# Antibody variants against a molybdopterin synthase subunit

Target, the molybdopterin synthase sulfur carrier subunit from Verrucomicrobiae: MTVRVLFFSVLRDITGCDQTDLSCAPDATLGTLLQQLQDRWPALRDWDPSLLLAIDCDYAQRDAPLHPGCEVAIMPPVQGG

Starting antibody Fv, numbered sequentially along each chain: VH: QVQLQESGPGLVKPSETLSLTCTVSGFSIFDHWHHWVRQAPGKGLEWLGVIFAGIDPNYNTPFTSRLTISVDTSKNQFSLKLSSVTAADTAVYYCARTGESVMKHWGQGTLVTVSS VL: EIVLTQSPDFQSVTPKEKVTITCRASQSVYTKLHWYQQKPDQSPKLLIKHATTLQSGIPSRFSGSGSGTDFTLTINSLEAEDAATYYCQQVSMESATFGQGTKLEIK

All structures and binding effects described here, however reasonable they look, are computed rather than measured.

## CDR-L1, CDR-H1 and CDR-L3

Q: What does VL K32H, in CDR-L1, do to the starting design?

A: It is predicted to be damaging. The lysine forms salt bridges with target D56 and E71 and a hydrogen bond to the backbone of target G69, while the histidine design has no reliable pose. Shorter and mostly uncharged, histidine is probably a poor partner for this acidic patch.

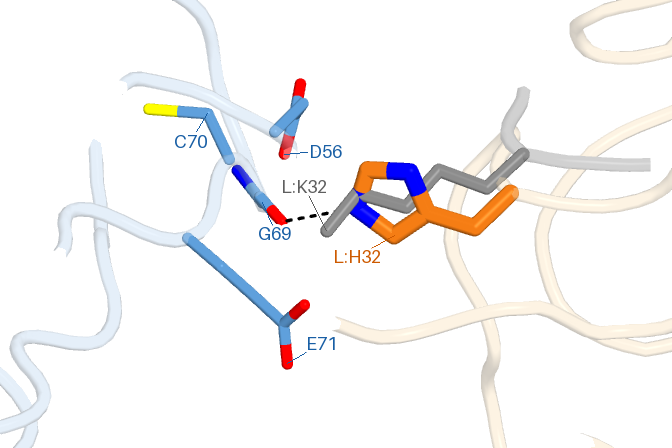
VL K32H beside target D56, G69 and E71, with the old side chain gray, the new one orange and target residues blue. In every panel, a dashed line is a polar contact in that particular model; the text follows the consensus of the predictions, so the two can differ.

Q: How does VH F30L, in CDR-H1, compare with the start?

A: The two come out about level in the prediction. Leucine keeps phenylalanine's contact with target V78, and its backbone gains a hydrogen bond to target Y59, which VH F52 now touches too. The ring seems dispensable, but the start remains the running best.

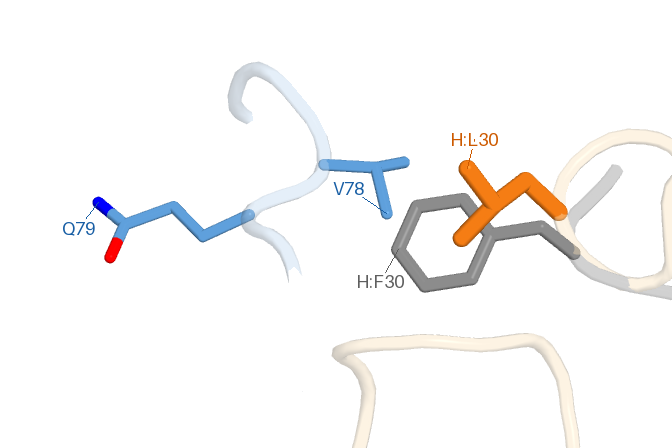
VH F30L near target V78 and Q79.

Q: What is the effect of VL S92Q/M93I, in CDR-L3?

A: The pair is expected to enhance affinity and becomes the running best. VL Q92 rests against target E71, which serine only grazes. VL I93 loses methionine's contact with target A54 but retains L6, D56, C57, E71 and A73, along with its backbone hydrogen bond to E71. Elsewhere, VH W33 gains target M75, VH F52 gains target Y59 and VL E94 gains target F8. A longer polar side chain beside a stiffer hydrophobic one may seat the loop better, though this design cannot separate their effects.

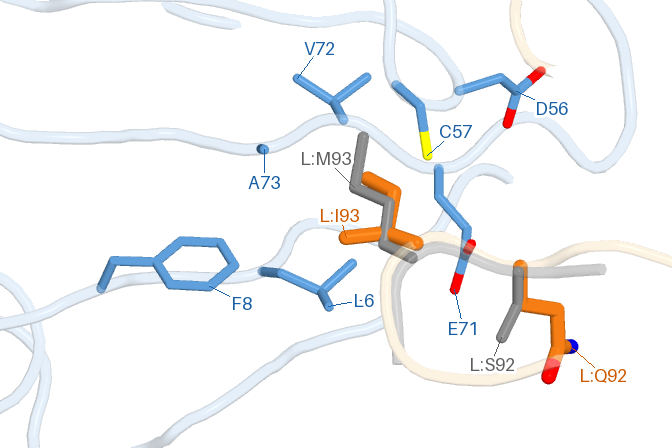
VL S92Q/M93I with target L6, D56, C57, E71 and A73.

## The VH loops and CDR-L1

Q: How does VH I55V/S101Y, spanning CDR-H2 and CDR-H3, fare?

A: It comes out far behind in the prediction. In the running best, VH I55 leans on target F8, and VH S101 hydrogen-bonds to target D58 and the backbone of target D56. The new design cannot be placed with confidence. Tyrosine may crowd the serine's polar site and valine may fall short of target F8, but neither can be blamed alone.

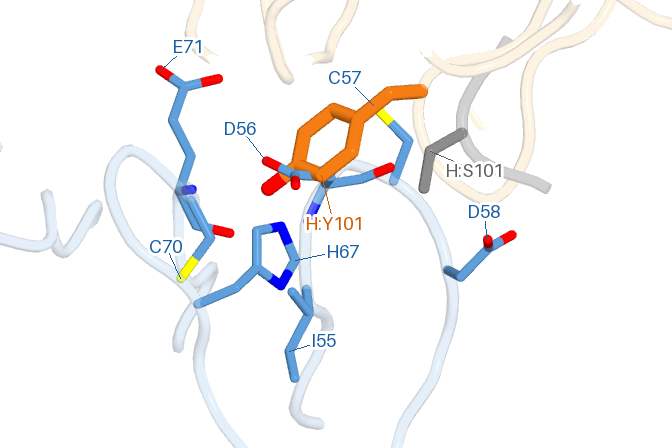
VH S101Y laid onto the earlier design's pose, near target D56, C57 and D58.

Q: What happens with VL K32L?

A: It is expected to reduce affinity sharply. In the running best, the lysine pairs with target D56 and bonds to the backbone of target G69; with leucine, no dependable pose emerges. Leucine offers neither charge nor a side-chain hydrogen bond, which may be why it fares so poorly.

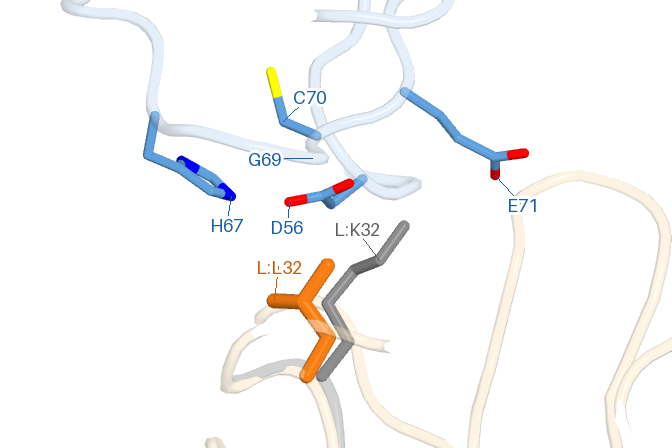
VL K32L beside target D56, G69 and E71.

Q: Where does VH W33Y, in CDR-H1, leave the design?

A: It falls far behind the running best in the prediction. Tryptophan covers a hydrophobic patch made of target A54, C57 and M75. The tyrosine design's placement is uncertain, so one can only infer that its hydroxyl is unwelcome on this nonpolar surface.

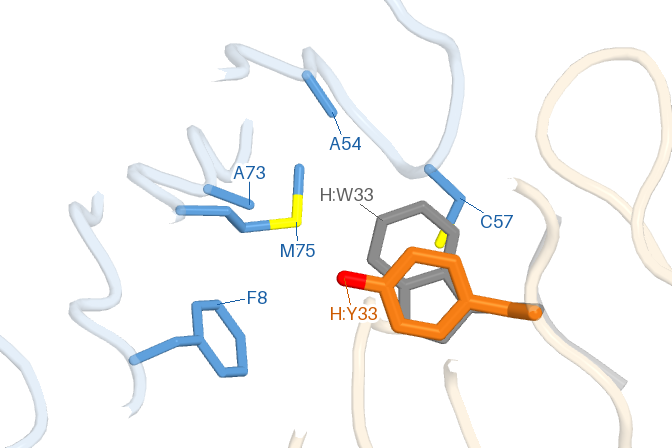
VH W33Y with target A54, C57 and M75.

Q: What does VH F52Y, in CDR-H2, change?

A: It is predicted to be tolerated, with no clear gain, and is not kept. Both rings lie against target Y59 and M75, and tyrosine adds a hydrogen bond to Y59. That bond may only repay the cost of taking the hydroxyl out of water.

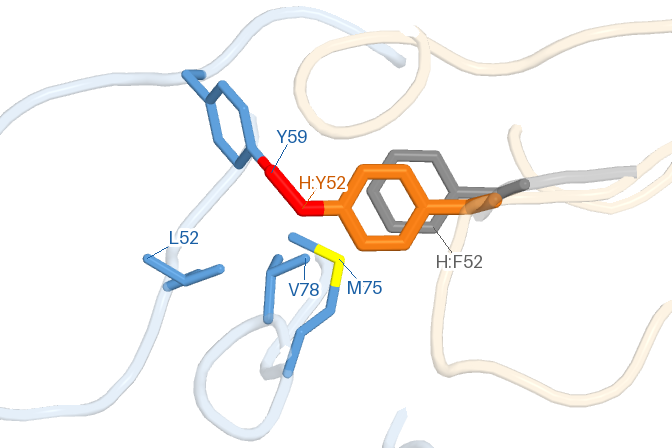
VH F52Y near target Y59 and M75.

Q: How does VL K32Q fare?

A: Glutamine comes out behind in the prediction. It merely brushes target D56 and H67, losing lysine's salt bridge to D56 and its bond to the backbone of target G69. Taken with histidine and leucine, this suggests that the site favors a positive charge with long reach, and that polarity alone is not enough.

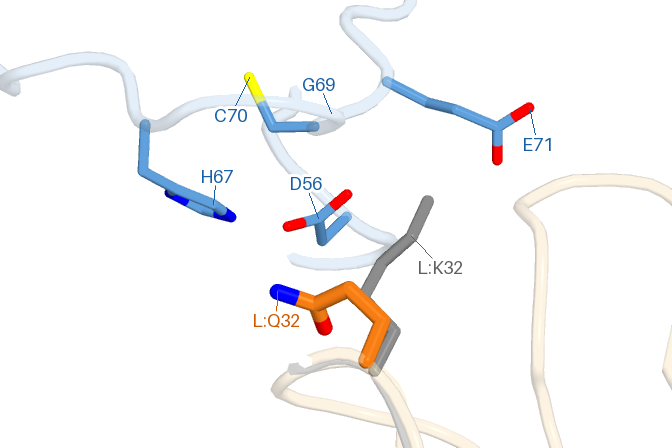
VL K32Q beside target D56, H67 and G69.

Q: What follows from VL Y30R, also in CDR-L1?

A: The substitution is predicted to be severely damaging. Tyrosine lies over target P68 and G69, whereas the arginine design has no trustworthy pose. Aromatic rings often stack well on proline and exposed backbone, and a flexible, charged side chain probably cannot do the same here.

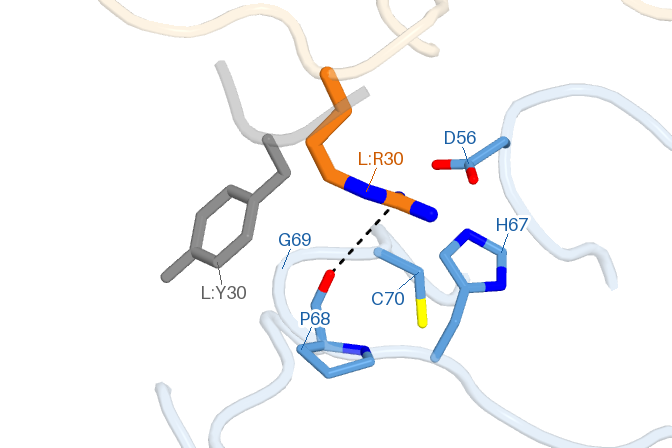
VL Y30R near target H67, P68 and G69.

Q: What is the effect of VH W33R?

A: It is expected to reduce affinity greatly. The tryptophan covering target A54, C57 and M75 is gone, and the complex is no longer modelled with confidence. As with tyrosine, the likely problem is a polar group, this time charged, on a hydrophobic patch.

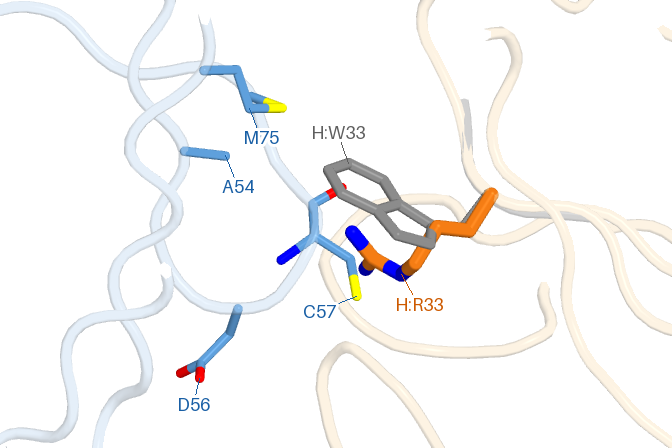
VH W33R laid onto the earlier design's pose, with target A54, D56, C57 and M75.

## CDR-H3

Q: How does VH E100S compare with the running best?

A: It comes out about even in the prediction and is not carried forward. Serine keeps the hydrogen bond from its own backbone to target D58, adds a side-chain bond to it, and pairs backbone to backbone with target D56. Meanwhile, VH S101 loses its bonds to target D58 and now meets the D56 backbone through its own backbone. The gains and losses appear to cancel.

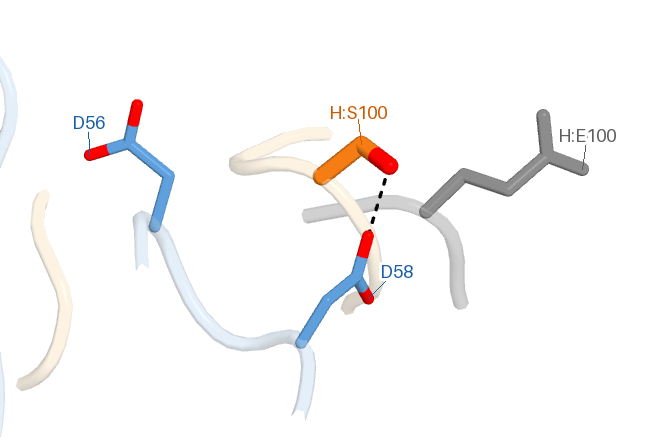
VH E100S beside target D56 and D58.

Q: What does VH S101R do?

A: It is predicted to be damaging. Arginine touches target D56 and D58 but forms no salt bridge and loses serine's hydrogen bonds to both. Despite the acidic surroundings, a small, well-placed hydroxyl seems to matter more than charge, a reading that also fits the design containing VH S101Y.

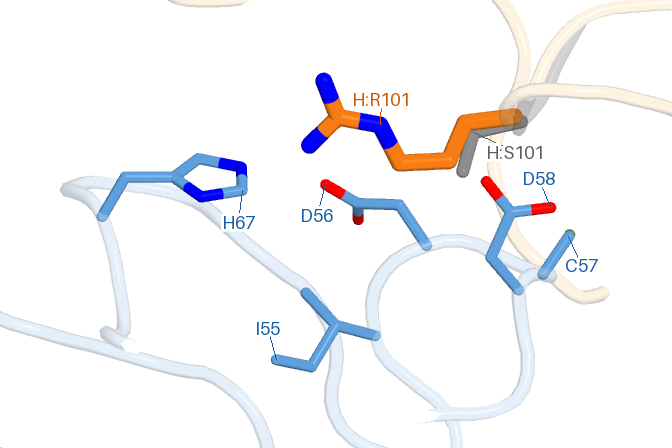
VH S101R with target D56, C57 and D58.

## The rim and center of the interface

Q: What happens with VH F30I, in CDR-H1?

A: It comes out ahead in the prediction and joins VL S92Q/M93I in the running best. Phenylalanine, which by now rests on target Q79 and G80, gives way to an isoleucine whose backbone hydrogen-bonds to target Y59. Leucine makes that bond in the starting background without benefit, so the contacts do not fully explain the gain.

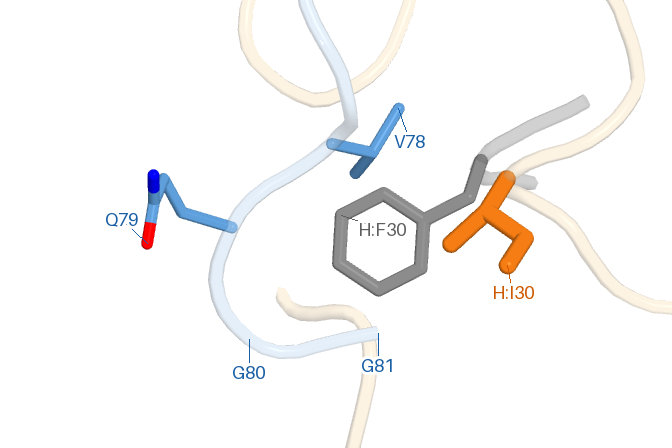
VH F30I near target V78, Q79 and G80.

Q: How does VH G54E, in CDR-H2, fare?

A: It is expected to reduce affinity. Glycine only skims target S9 and V78, and glutamate finds no lasting partner, although VL E94 gains contact with target L6. The contacts offer no clear reason for the loss; perhaps the loop relies on glycine's backbone freedom.

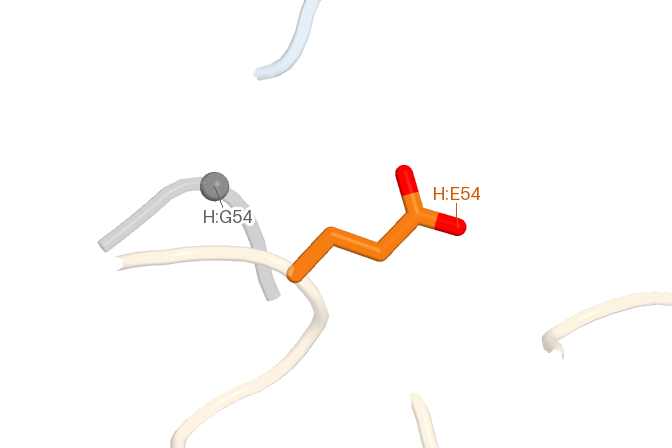
VH G54E, with no target residue close enough to be drawn.

Q: What is the effect of VL I93F, in CDR-L3?

A: This design falls behind in the prediction. Phenylalanine touches all of isoleucine's partners plus target A54, I55 and V72, but loses the hydrogen bond from its backbone to target E71. The bulky ring may push the loop out of place, at a cost that wider contact does not repay.

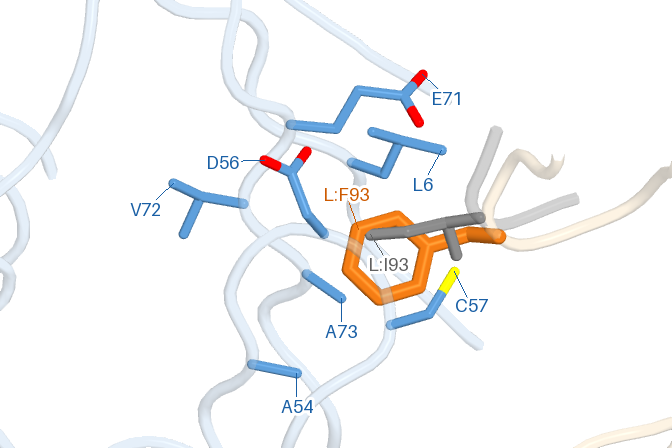
VL I93F with target L6, A54, E71, V72 and A73.

Q: What comes of VH K104A/VL Q55V, in CDR-H3 and CDR-L2?

A: The pair is predicted to be tolerated but brings no clear advantage, so the running best stands. Neither position is in steady contact with the target before or after, which probably explains the lack of effect.

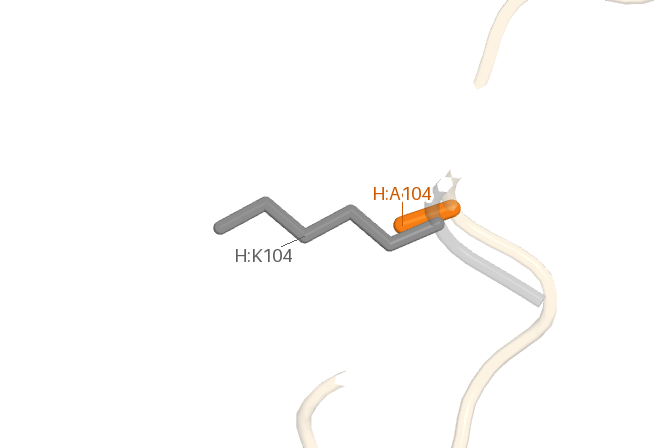
VH K104A, with no target residue near enough to be shown.

Q: How does VL I93M, a return to the starting residue, compare?

A: It comes out behind in the prediction. Methionine keeps the backbone hydrogen bond to target E71 and most of the packing, but loses target L6. Because VL Q92 stays in place, this design shows that isoleucine contributes in its own right, possibly because its rigid, branched shape holds it against target L6.

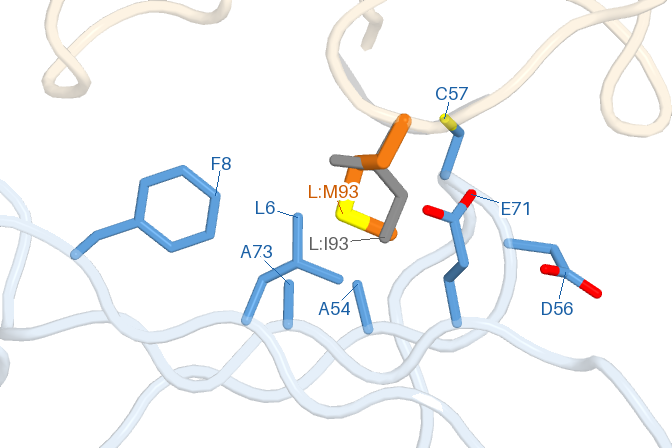
VL I93M beside target L6, C57, E71 and A73.

Q: What does VH W33F, in CDR-H1, do?

A: It is predicted to be advantageous and becomes the running best. Phenylalanine keeps target A54 and C57, gives up tryptophan's contacts with A73 and M75, and reaches Y59. VH D31 and F52 lose target Y59, while VH F52 gains target F8. New hydrogen bonds link the VH A53 backbone to target Y59, and VH T98 to the backbone of target C57. A smaller ring may let the loops settle closer, without the polar groups that tyrosine and arginine bring.

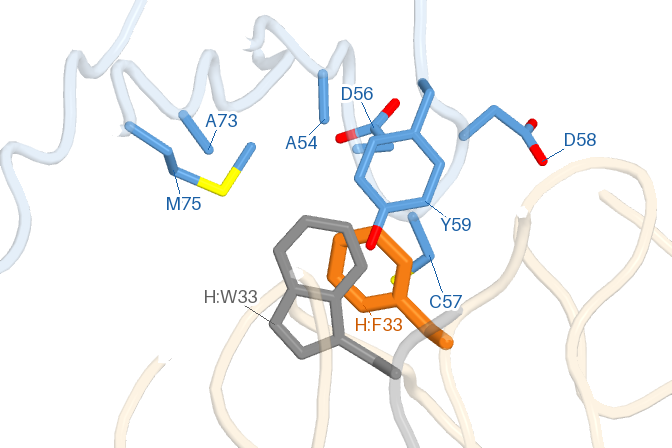
VH W33F with target A54, C57, Y59, A73 and M75.

## The interface as a whole

The best design overall carries VH F30I/W33F and VL S92Q/M93I. It comes out far ahead of the start in the prediction, and its interface is modelled with confidence.

Its sequence: VH: QVQLQESGPGLVKPSETLSLTCTVSGFSIIDHFHHWVRQAPGKGLEWLGVIFAGIDPNYNTPFTSRLTISVDTSKNQFSLKLSSVTAADTAVYYCARTGESVMKHWGQGTLVTVSS VL: EIVLTQSPDFQSVTPKEKVTITCRASQSVYTKLHWYQQKPDQSPKLLIKHATTLQSGIPSRFSGSGSGTDFTLTINSLEAEDAATYYCQQVQIESATFGQGTKLEIK

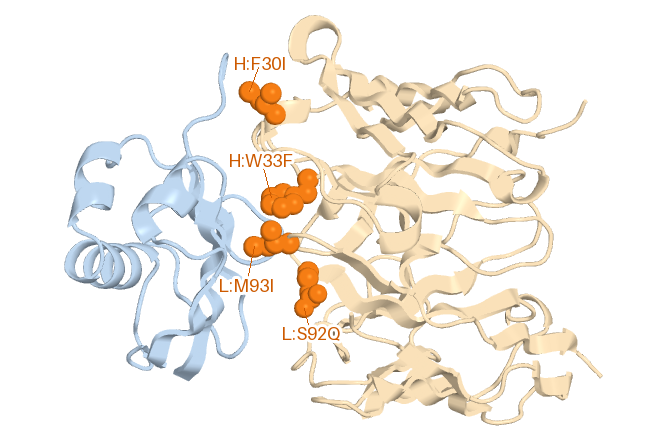
The whole final complex, with the target pale blue, the binder pale orange and side chains that differ from the start as orange spheres.

The predictions favor nonpolar side chains of well-matched size at the center. VH 33 does best with phenylalanine against target A54, C57 and Y59, and VL 93 with isoleucine, which reaches target L6 and A73 while keeping its backbone bond to E71. VH F52 and I55 cover target F8 and M75, with tyrosine tolerated at VH 52.

Around them, the predictions favor lysine at VL 32 for target D56, an aromatic ring at VL 30 over target P68 and G69, and a small hydrogen-bonding serine at VH 101 beside target D58. Isoleucine at VH 30 and glycine at VH 54 are preferred for less clear reasons, and VL Q92 contacts target E71 but is never tested alone.

They argue against polar or charged groups at VH 33, removing the charge at VL 32, arginine at VL 30, and extra bulk at VH 101 or VL 93, where added contact can come at the price of existing hydrogen bonds.